Side-chain swaps in a minibinder for a DUF3037 protein

The starting design is a 65-residue minibinder that lays three strands and a loop against its target, a DUF3037 domain-containing protein from Solirubrobacterales. All structures and binding effects here are computed, not measured.

Target sequence: MPEVFQYAVLQVVPSIERGERLNVGVVVHARRLRFLEVAIRLDEARLRALAPDLDLDALREHLDGLARVAAGDPTAGAVAALERSERFHWLVAPSSTIVQAGPVHTGLCEDADAVVARLLRELVG

Starting binder: MSEEELKTLKKISKKVDEIQEALKGMPLAIVWIAPFESDDGGPSVALKIIDEKGNEYFFVYYLNQ

Computed backbone of the complex, before any changes:
Amino acid sequence: MPEVFQYAVLQVVPSIERGERLNVGVVVHARRLRFLEVAIRLDEARLRALAPDLDLDALREHLDGLARVAAGDPTAGAVAALERSERFHWLVAPSSTIVQAGPVHTGLCEDADAVVARLLRELVG
Amino acid sequence: MSEEELKTLKKISKKVDEIQEALKGMPLAIVWIAPFESDDGGPSVALKIIDEKGNEYFFVYYLNQ
């Protein structure tokens, strides 16, 4: 039986004024499958071309932190202790950082890991 | 929409009104508010607030408690 999933693309917005965005990952949530994952794929060459002054190490560390929140890893801080559904909504809420979630979309799946791989390929990669 | 779903929406609306009233006059802005289902399927509301220094706060309210 297929189950409902939600996803959003994670985007880097190096300059608010220019409004340019680069897709760098996805967050996928399927409540009934007890699934939440952030998957990251950075194209460093494209990032350096778009934002040559961006601290890529700091960006990578920030994105890794989001993946740890999705996994519920206690080393990611207090948010990682929230319920899975709460962590999803925290991850997709508007942020004051250069990493933003796009709109949340809904679909149907039987295998949430397959959805992550497909969305990375189709939307990020 | 079922009567049960409408009842849930009314509970969510009331909670949103209570939150907005509680924050009235404070130097805070609601950045985002969203209904969702908690892990056990219960209705909940997530809220993100920003203060005048740019600090962000995240809260969840469970409506069946």

The binder's Trp32, Phe36, Phe58 and Val60 cover a mostly helical target surface around Glu86 and His89. At one edge, binder Glu37 and Asp39 meet target Arg31 and Glu83 to Ser85. At the other, binder Lys48 and Glu56 reach the target loop carrying Pro94 and Ser96.

Swaps are always in the binder. Each candidate is made from, and compared with, the parent sequence, meaning the best design so far.

Problem. Evaluate the effect of asparagine in place of Phe58 on affinity.

Solution. Predicted affinity decreases. On the third strand, Phe58 rests against target Leu82, His89 and Trp90, and with asparagine no reliable binding arrangement emerges. A small polar amide probably cannot cover this largely nonpolar patch.

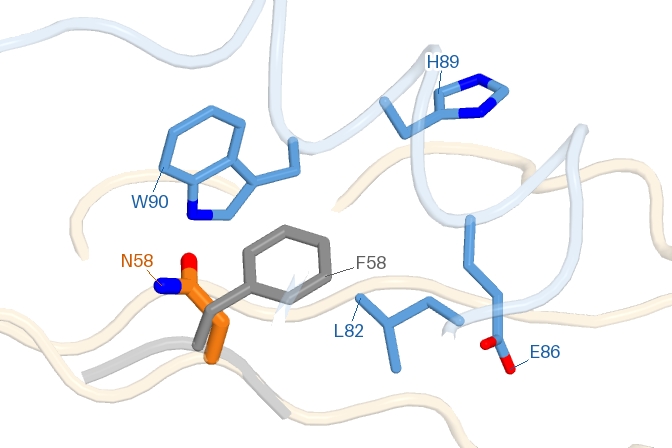
Asparagine in place of Phe58, overlaid on the parent pose near target Leu82, His89 and Trp90, with the old side chain gray, the new one orange and the target's residues blue. Only one of the repeated predictions is pictured each time, with dashes for its possible hydrogen bonds; some don't hold up in repeat predictions, and the text doesn't count them.

Problem. In which direction does histidine in place of Tyr62 push binding?

Solution. Upward, by prediction. Histidine keeps this third-strand position's hydrogen bond to target Glu86 and also packs against that residue, perhaps because the shorter side chain fits more snugly. This candidate becomes the parent sequence.

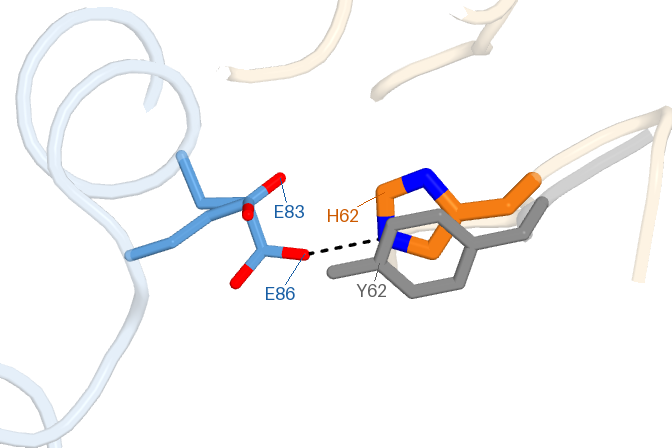
Histidine in place of Tyr62, with target Glu83 and Glu86.

Problem. For the candidate with valine in place of Ala46, indicate the direction of any change in binding.

Solution. Downward: modelled binding deteriorates sharply. Ala46, on the second strand, only grazes target His89, yet valine leaves the complex without a dependable pose. There may be no room for two more methyl groups.

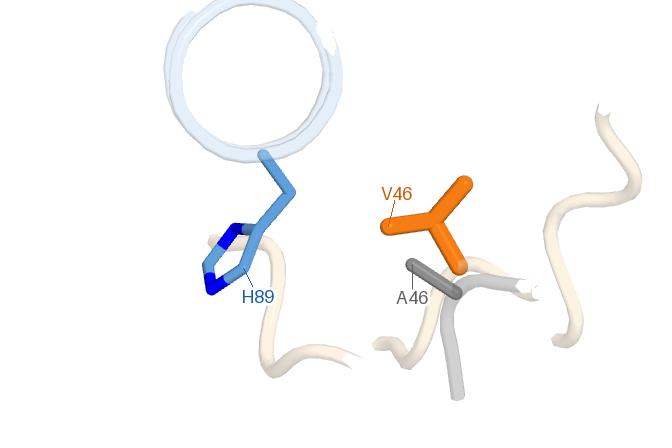
Valine in place of Ala46, overlaid on the parent pose near target His89.

Problem. Please excuse the basic question, but what does tyrosine in place of Phe58 do to affinity?

Solution. It reduces predicted affinity. The ring retains target Leu82 and Trp90 and gains hydrogen bonds to the backbone of Glu86 and Trp90, but loses His89. Binder Trp32 also loses His89, Asp39 loosens its hold on target Arg84 and Ser85, and binder Asp40 approaches the like-charged target Glu83. Accommodating the hydroxyl seems to cost more than its bonds return.

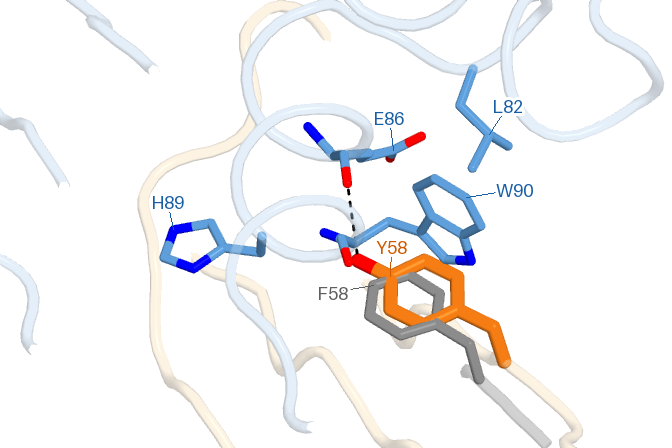
Tyrosine in place of Phe58, with target Leu82, Glu86, His89 and Trp90.

Problem. Is the interaction likely to be reinforced by arginine in place of Phe36?

Solution. No, it is predicted to be badly undermined. Phe36, on the first strand, lies against target Ser85, Glu86 and His89, while the arginine candidate finds no convincing placement. A flexible, charged chain is probably a poor substitute for a flat ring, even near a glutamate.

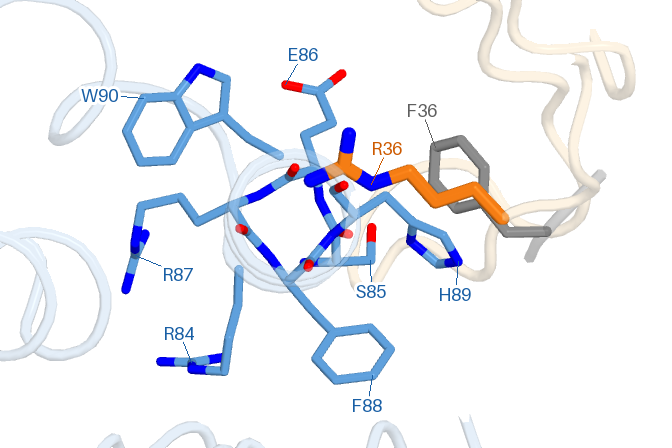
Arginine in place of Phe36, overlaid on the parent pose near target Ser85, Glu86 and His89.

Problem. Evaluate the effect of tyrosine in place of Trp32.

Solution. Predicted affinity increases. Tyrosine preserves this first-strand position's packing against target His89, Ala93 and Pro94, adds Val92, and hydrogen-bonds to His89. Binder Ala46 now settles against His89 too. The slimmer ring apparently permits a closer fit, and the swap joins the parent sequence.

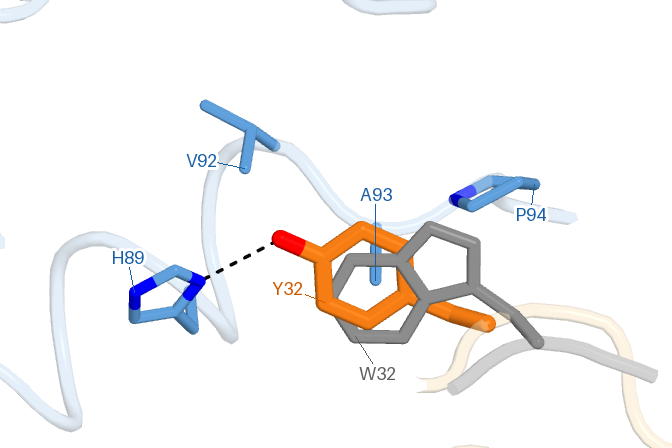
Tyrosine in place of Trp32, with target His89, Val92, Ala93 and Pro94.

Problem. Which way does tryptophan in place of Lys48 push binding?

Solution. Steeply downward in the model, with no trustworthy pose. From the second strand, Lys48 lies against target Ala93 and hydrogen-bonds to the backbone of Pro94. A bulky, rigid indole probably cannot reproduce that reach.

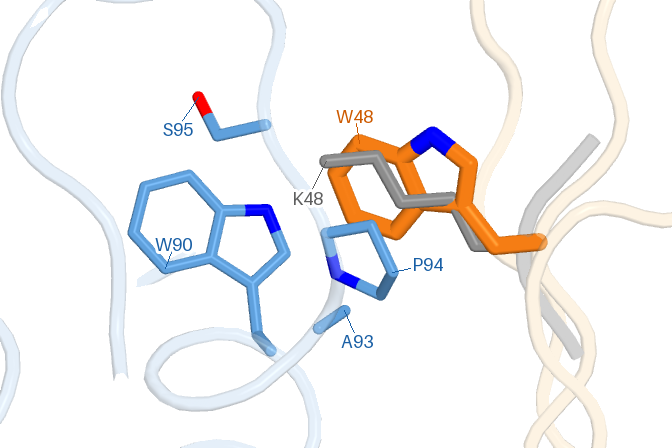
Tryptophan in place of Lys48, with target Trp90, Ala93, Pro94 and Ser95.

Problem. With Tyr32 now present, indicate how binding changes with arginine in place of Phe36.

Solution. Downward: predicted binding again deteriorates greatly, and the pose is uncertain. Tyr32 does not appear to compensate for losing the ring against target Ser85, Glu86 and His89.

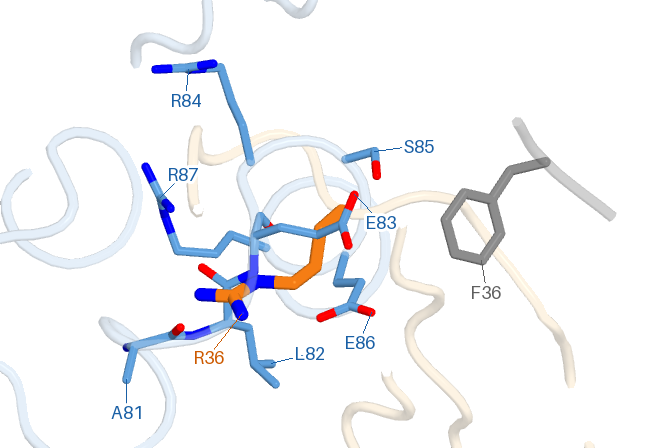
Arginine in place of Phe36, overlaid on the parent pose near target Ala81 to Arg87.

Problem. What do asparagine in place of Gly25, valine in place of Pro35 and isoleucine in place of Glu37 do to affinity?

Solution. Together they reduce it, by prediction. Loop position 25 makes no lasting contact, and first-strand position 35 loses a faint touch on target His89. Isoleucine still meets target Arg31 but cannot form glutamate's salt bridge. Binder Ala34 gains packing on His89, Asp39 loses a backbone hydrogen bond to Arg31, and binder Asp40 nears the like-charged target Glu83. No single swap can be blamed.

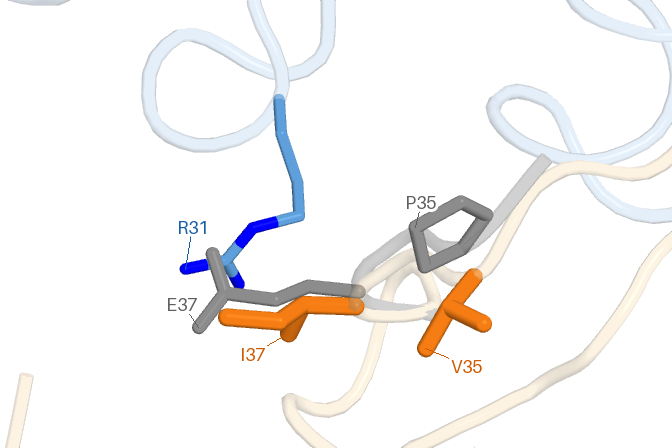
Isoleucine in place of Glu37 and valine in place of Pro35, with target Arg31.

Problem. Is leucine in place of Phe58 likely to reinforce the interaction?

Solution. No, the model expects it to weaken. Leucine keeps target Trp90 but loses Leu82 and His89, while binder Tyr32 loses target Val92 and Ala46 loses His89. New contacts from binder Gly54 and Glu56 around target Ser95 and Ser96 do not compensate. Being nonpolar seems insufficient without the ring's breadth.

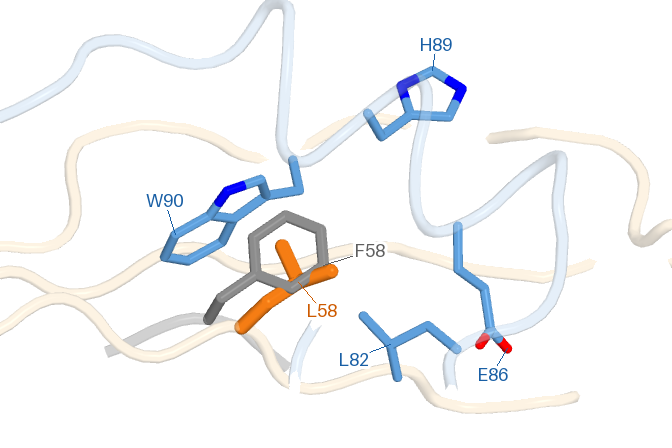
Leucine in place of Phe58, with target Leu82, Glu86, His89 and Trp90.

Problem. Evaluate the effect of glutamine in place of Phe36.

Solution. Computed affinity decreases greatly, and no credible pose replaces the packing on target Ser85, Glu86 and His89. Glutamine is neutral, so arginine's charge is unlikely to be the whole difficulty here.

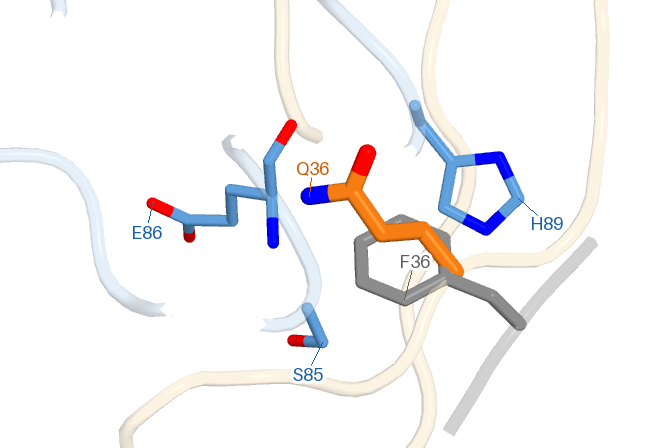
Glutamine in place of Phe36, overlaid on the parent pose near target Ser85, Glu86 and His89.

Problem. In which direction does arginine in place of Ala34 push binding?

Solution. Upward, according to the prediction, and the swap is carried forward. Both side chains merely brush target His89 from the first strand, so the contacts do not explain the gain.

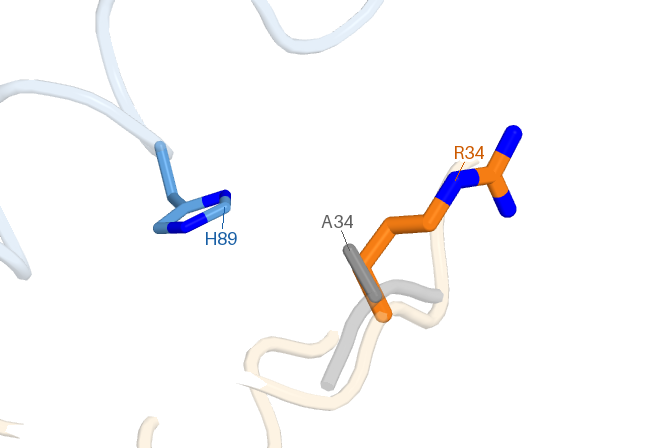
Arginine in place of Ala34, with target His89.

Problem. Indicate any change in binding with arginine in place of Leu6, leucine in place of Glu37 and valine in place of Ile49.

Solution. No directional change is predicted, so the parent sequence stands. Position 6, in the helix, and position 49, on the second strand, make no steady target contact. Leu37 gives up the salt bridge to target Arg31 but still lies against it.

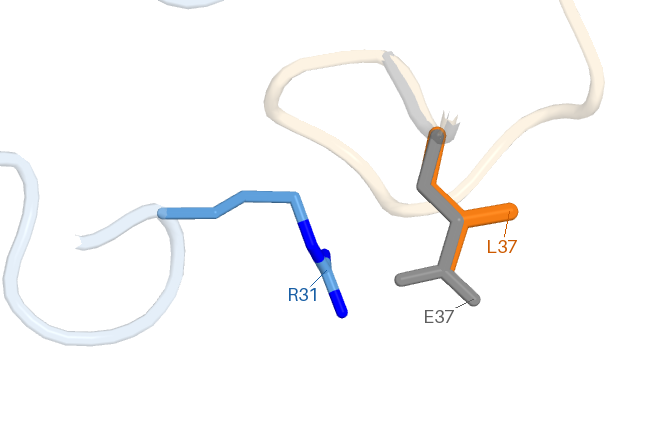
Leucine in place of Glu37, with target Arg31.

Problem. What do tryptophan in place of Tyr32, tyrosine in place of Asp39 and tryptophan in place of Phe58 do to affinity?

Solution. They greatly reduce predicted affinity, leaving no reliable pose. The parent has Tyr32 bonded to target His89, Phe58 against target Leu82, His89 and Trp90, and loop residue Asp39 in a hydrogen-bond network with target Arg31 and Glu83 to Ser85. Three larger side chains may crowd these sites, though their effects cannot be separated.

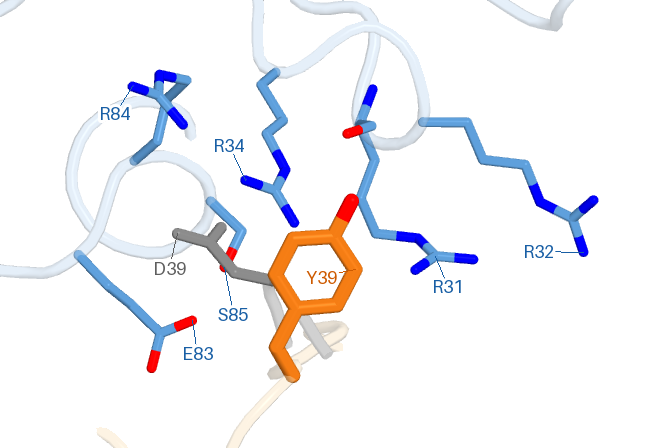
Tyrosine in place of Asp39, overlaid on the parent pose near target Arg31, Glu83, Arg84 and Ser85.

Problem. Is the interaction likely to be reinforced by serine in place of Thr8, glycine in place of Pro35 and alanine in place of Ser44?

Solution. Yes, reinforcement is predicted, and all three enter the parent sequence. These positions, in the helix, first strand and second strand respectively, have no steady target contact before or after. Any benefit is presumably indirect and cannot be assigned to one swap.

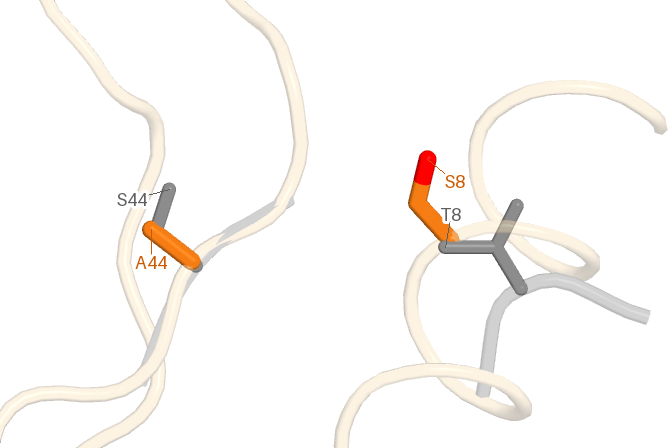
Serine in place of Thr8 and alanine in place of Ser44, with no target residue near enough to draw.

Problem. Evaluate the effect of leucine in place of Glu37 on its own.

Solution. There is no discernible effect on predicted affinity, and glutamate stays. Leucine still packs against target Arg31, although the salt bridge and binder Asp39's backbone hydrogen bond to Arg31 disappear. The charge pair therefore looks dispensable.

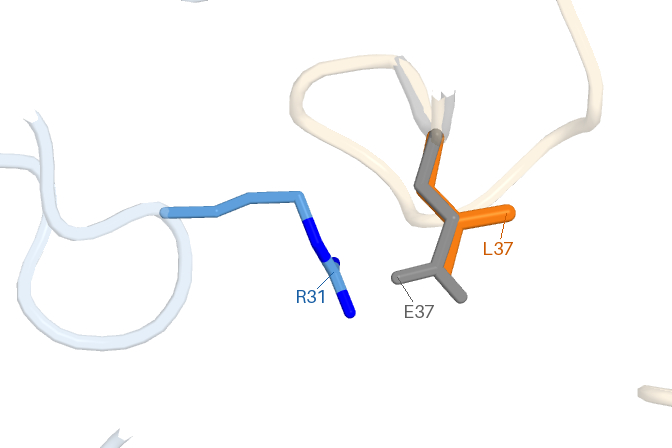
Leucine in place of Glu37, with target Arg31.

Problem. Which way do leucine in place of Ser38, alanine in place of Val60 and leucine in place of His62 push binding?

Solution. Far downward in the model, which cannot place the binder with confidence. First-strand Ser38 skims target Arg31, Glu83 and Ser85, while Val60 packs on target Glu86 and His62 hydrogen-bonds to it. Added bulk, reduced packing and the missing hydrogen-bond partner could each contribute.

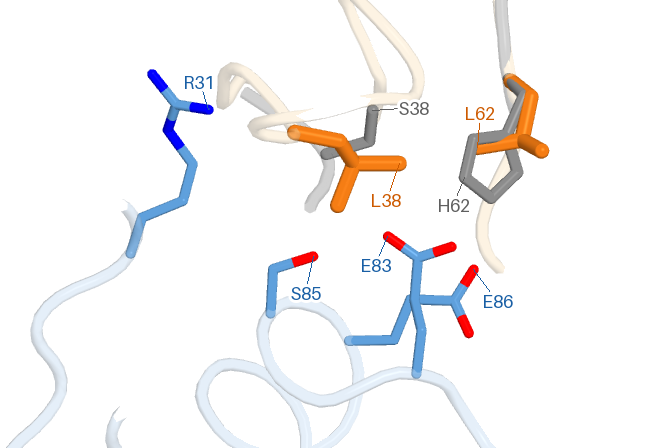
Leucine in place of Ser38 and of His62, overlaid on the parent pose near target Arg31, Glu83, Ser85 and Glu86.

Problem. For glycine in place of Phe36, indicate the direction of any change in binding.

Solution. Downward: predicted binding deteriorates severely. The position loses its contacts with target Ser85, Glu86 and His89, and the binder shifts. Since glycine, glutamine and arginine all fare poorly, the ring's packing is probably what matters.

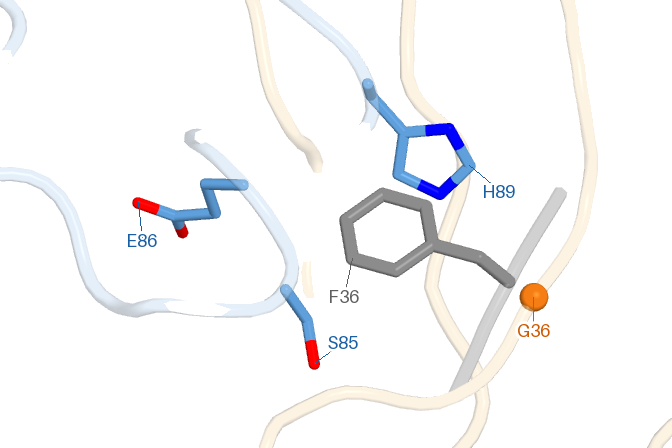
Glycine in place of Phe36, with target Ser85, Glu86 and His89.

Problem. Forgive another basic question, but what does glutamine in place of Val31 do to affinity?

Solution. It leaves computed affinity about the same, and valine stays. In this parent, either side chain only grazes target Pro94 from the first strand, so little seems at stake.

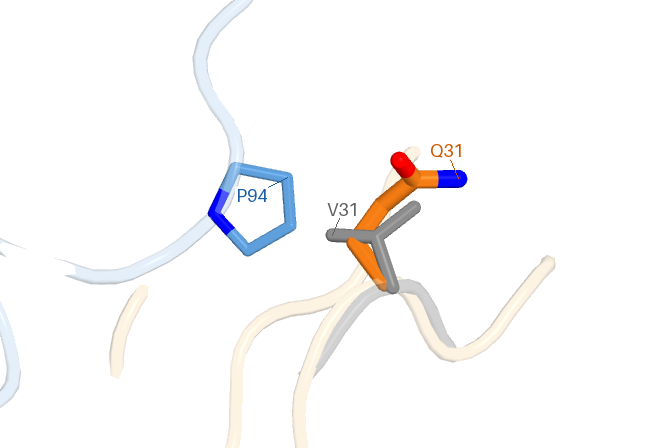
Glutamine in place of Val31, with target Pro94.

The best design carries Ser8, Tyr32, Arg34, Gly35, Ala44 and His62. It is predicted to bind far better than the start, with a confidently modelled interface.

Final binder: MSEEELKSLKKISKKVDEIQEALKGMPLAIVYIRGFESDDGGPAVALKIIDEKGNEYFFVYHLNQ

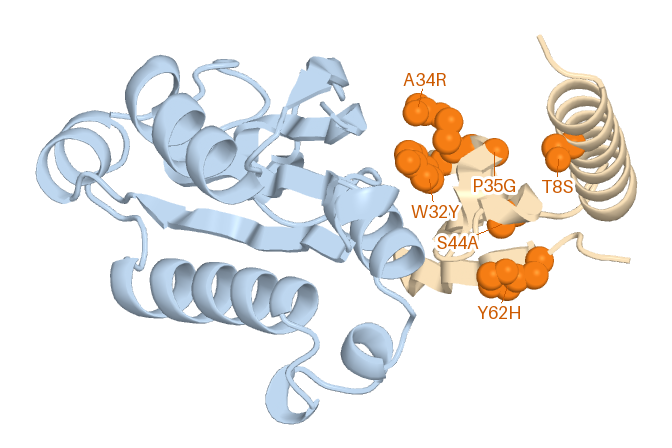
The final complex, with the target pale blue, the binder pale orange and side chains that differ from the start as orange spheres.

For this target, the predictions favor three aromatic binder residues around target His89: phenylalanine at 36 and 58, and a hydrogen-bonding tyrosine at 32. They also favor a small residue at 46, a slender lysine at 48 reaching the backbone of target Pro94, and histidine at 62 facing target Glu86. Binder Asp39, Glu56 and Val60 supply further contacts, though none is tested alone. Arg34 and the trio of Ser8, Gly35 and Ala44 are favored for reasons the contacts leave open, while position 31 tolerates glutamine and 37 tolerates leucine. The models argue against removing the ring at 36 or 58, adding a hydroxyl at 58, and adding bulk at 46 or 48.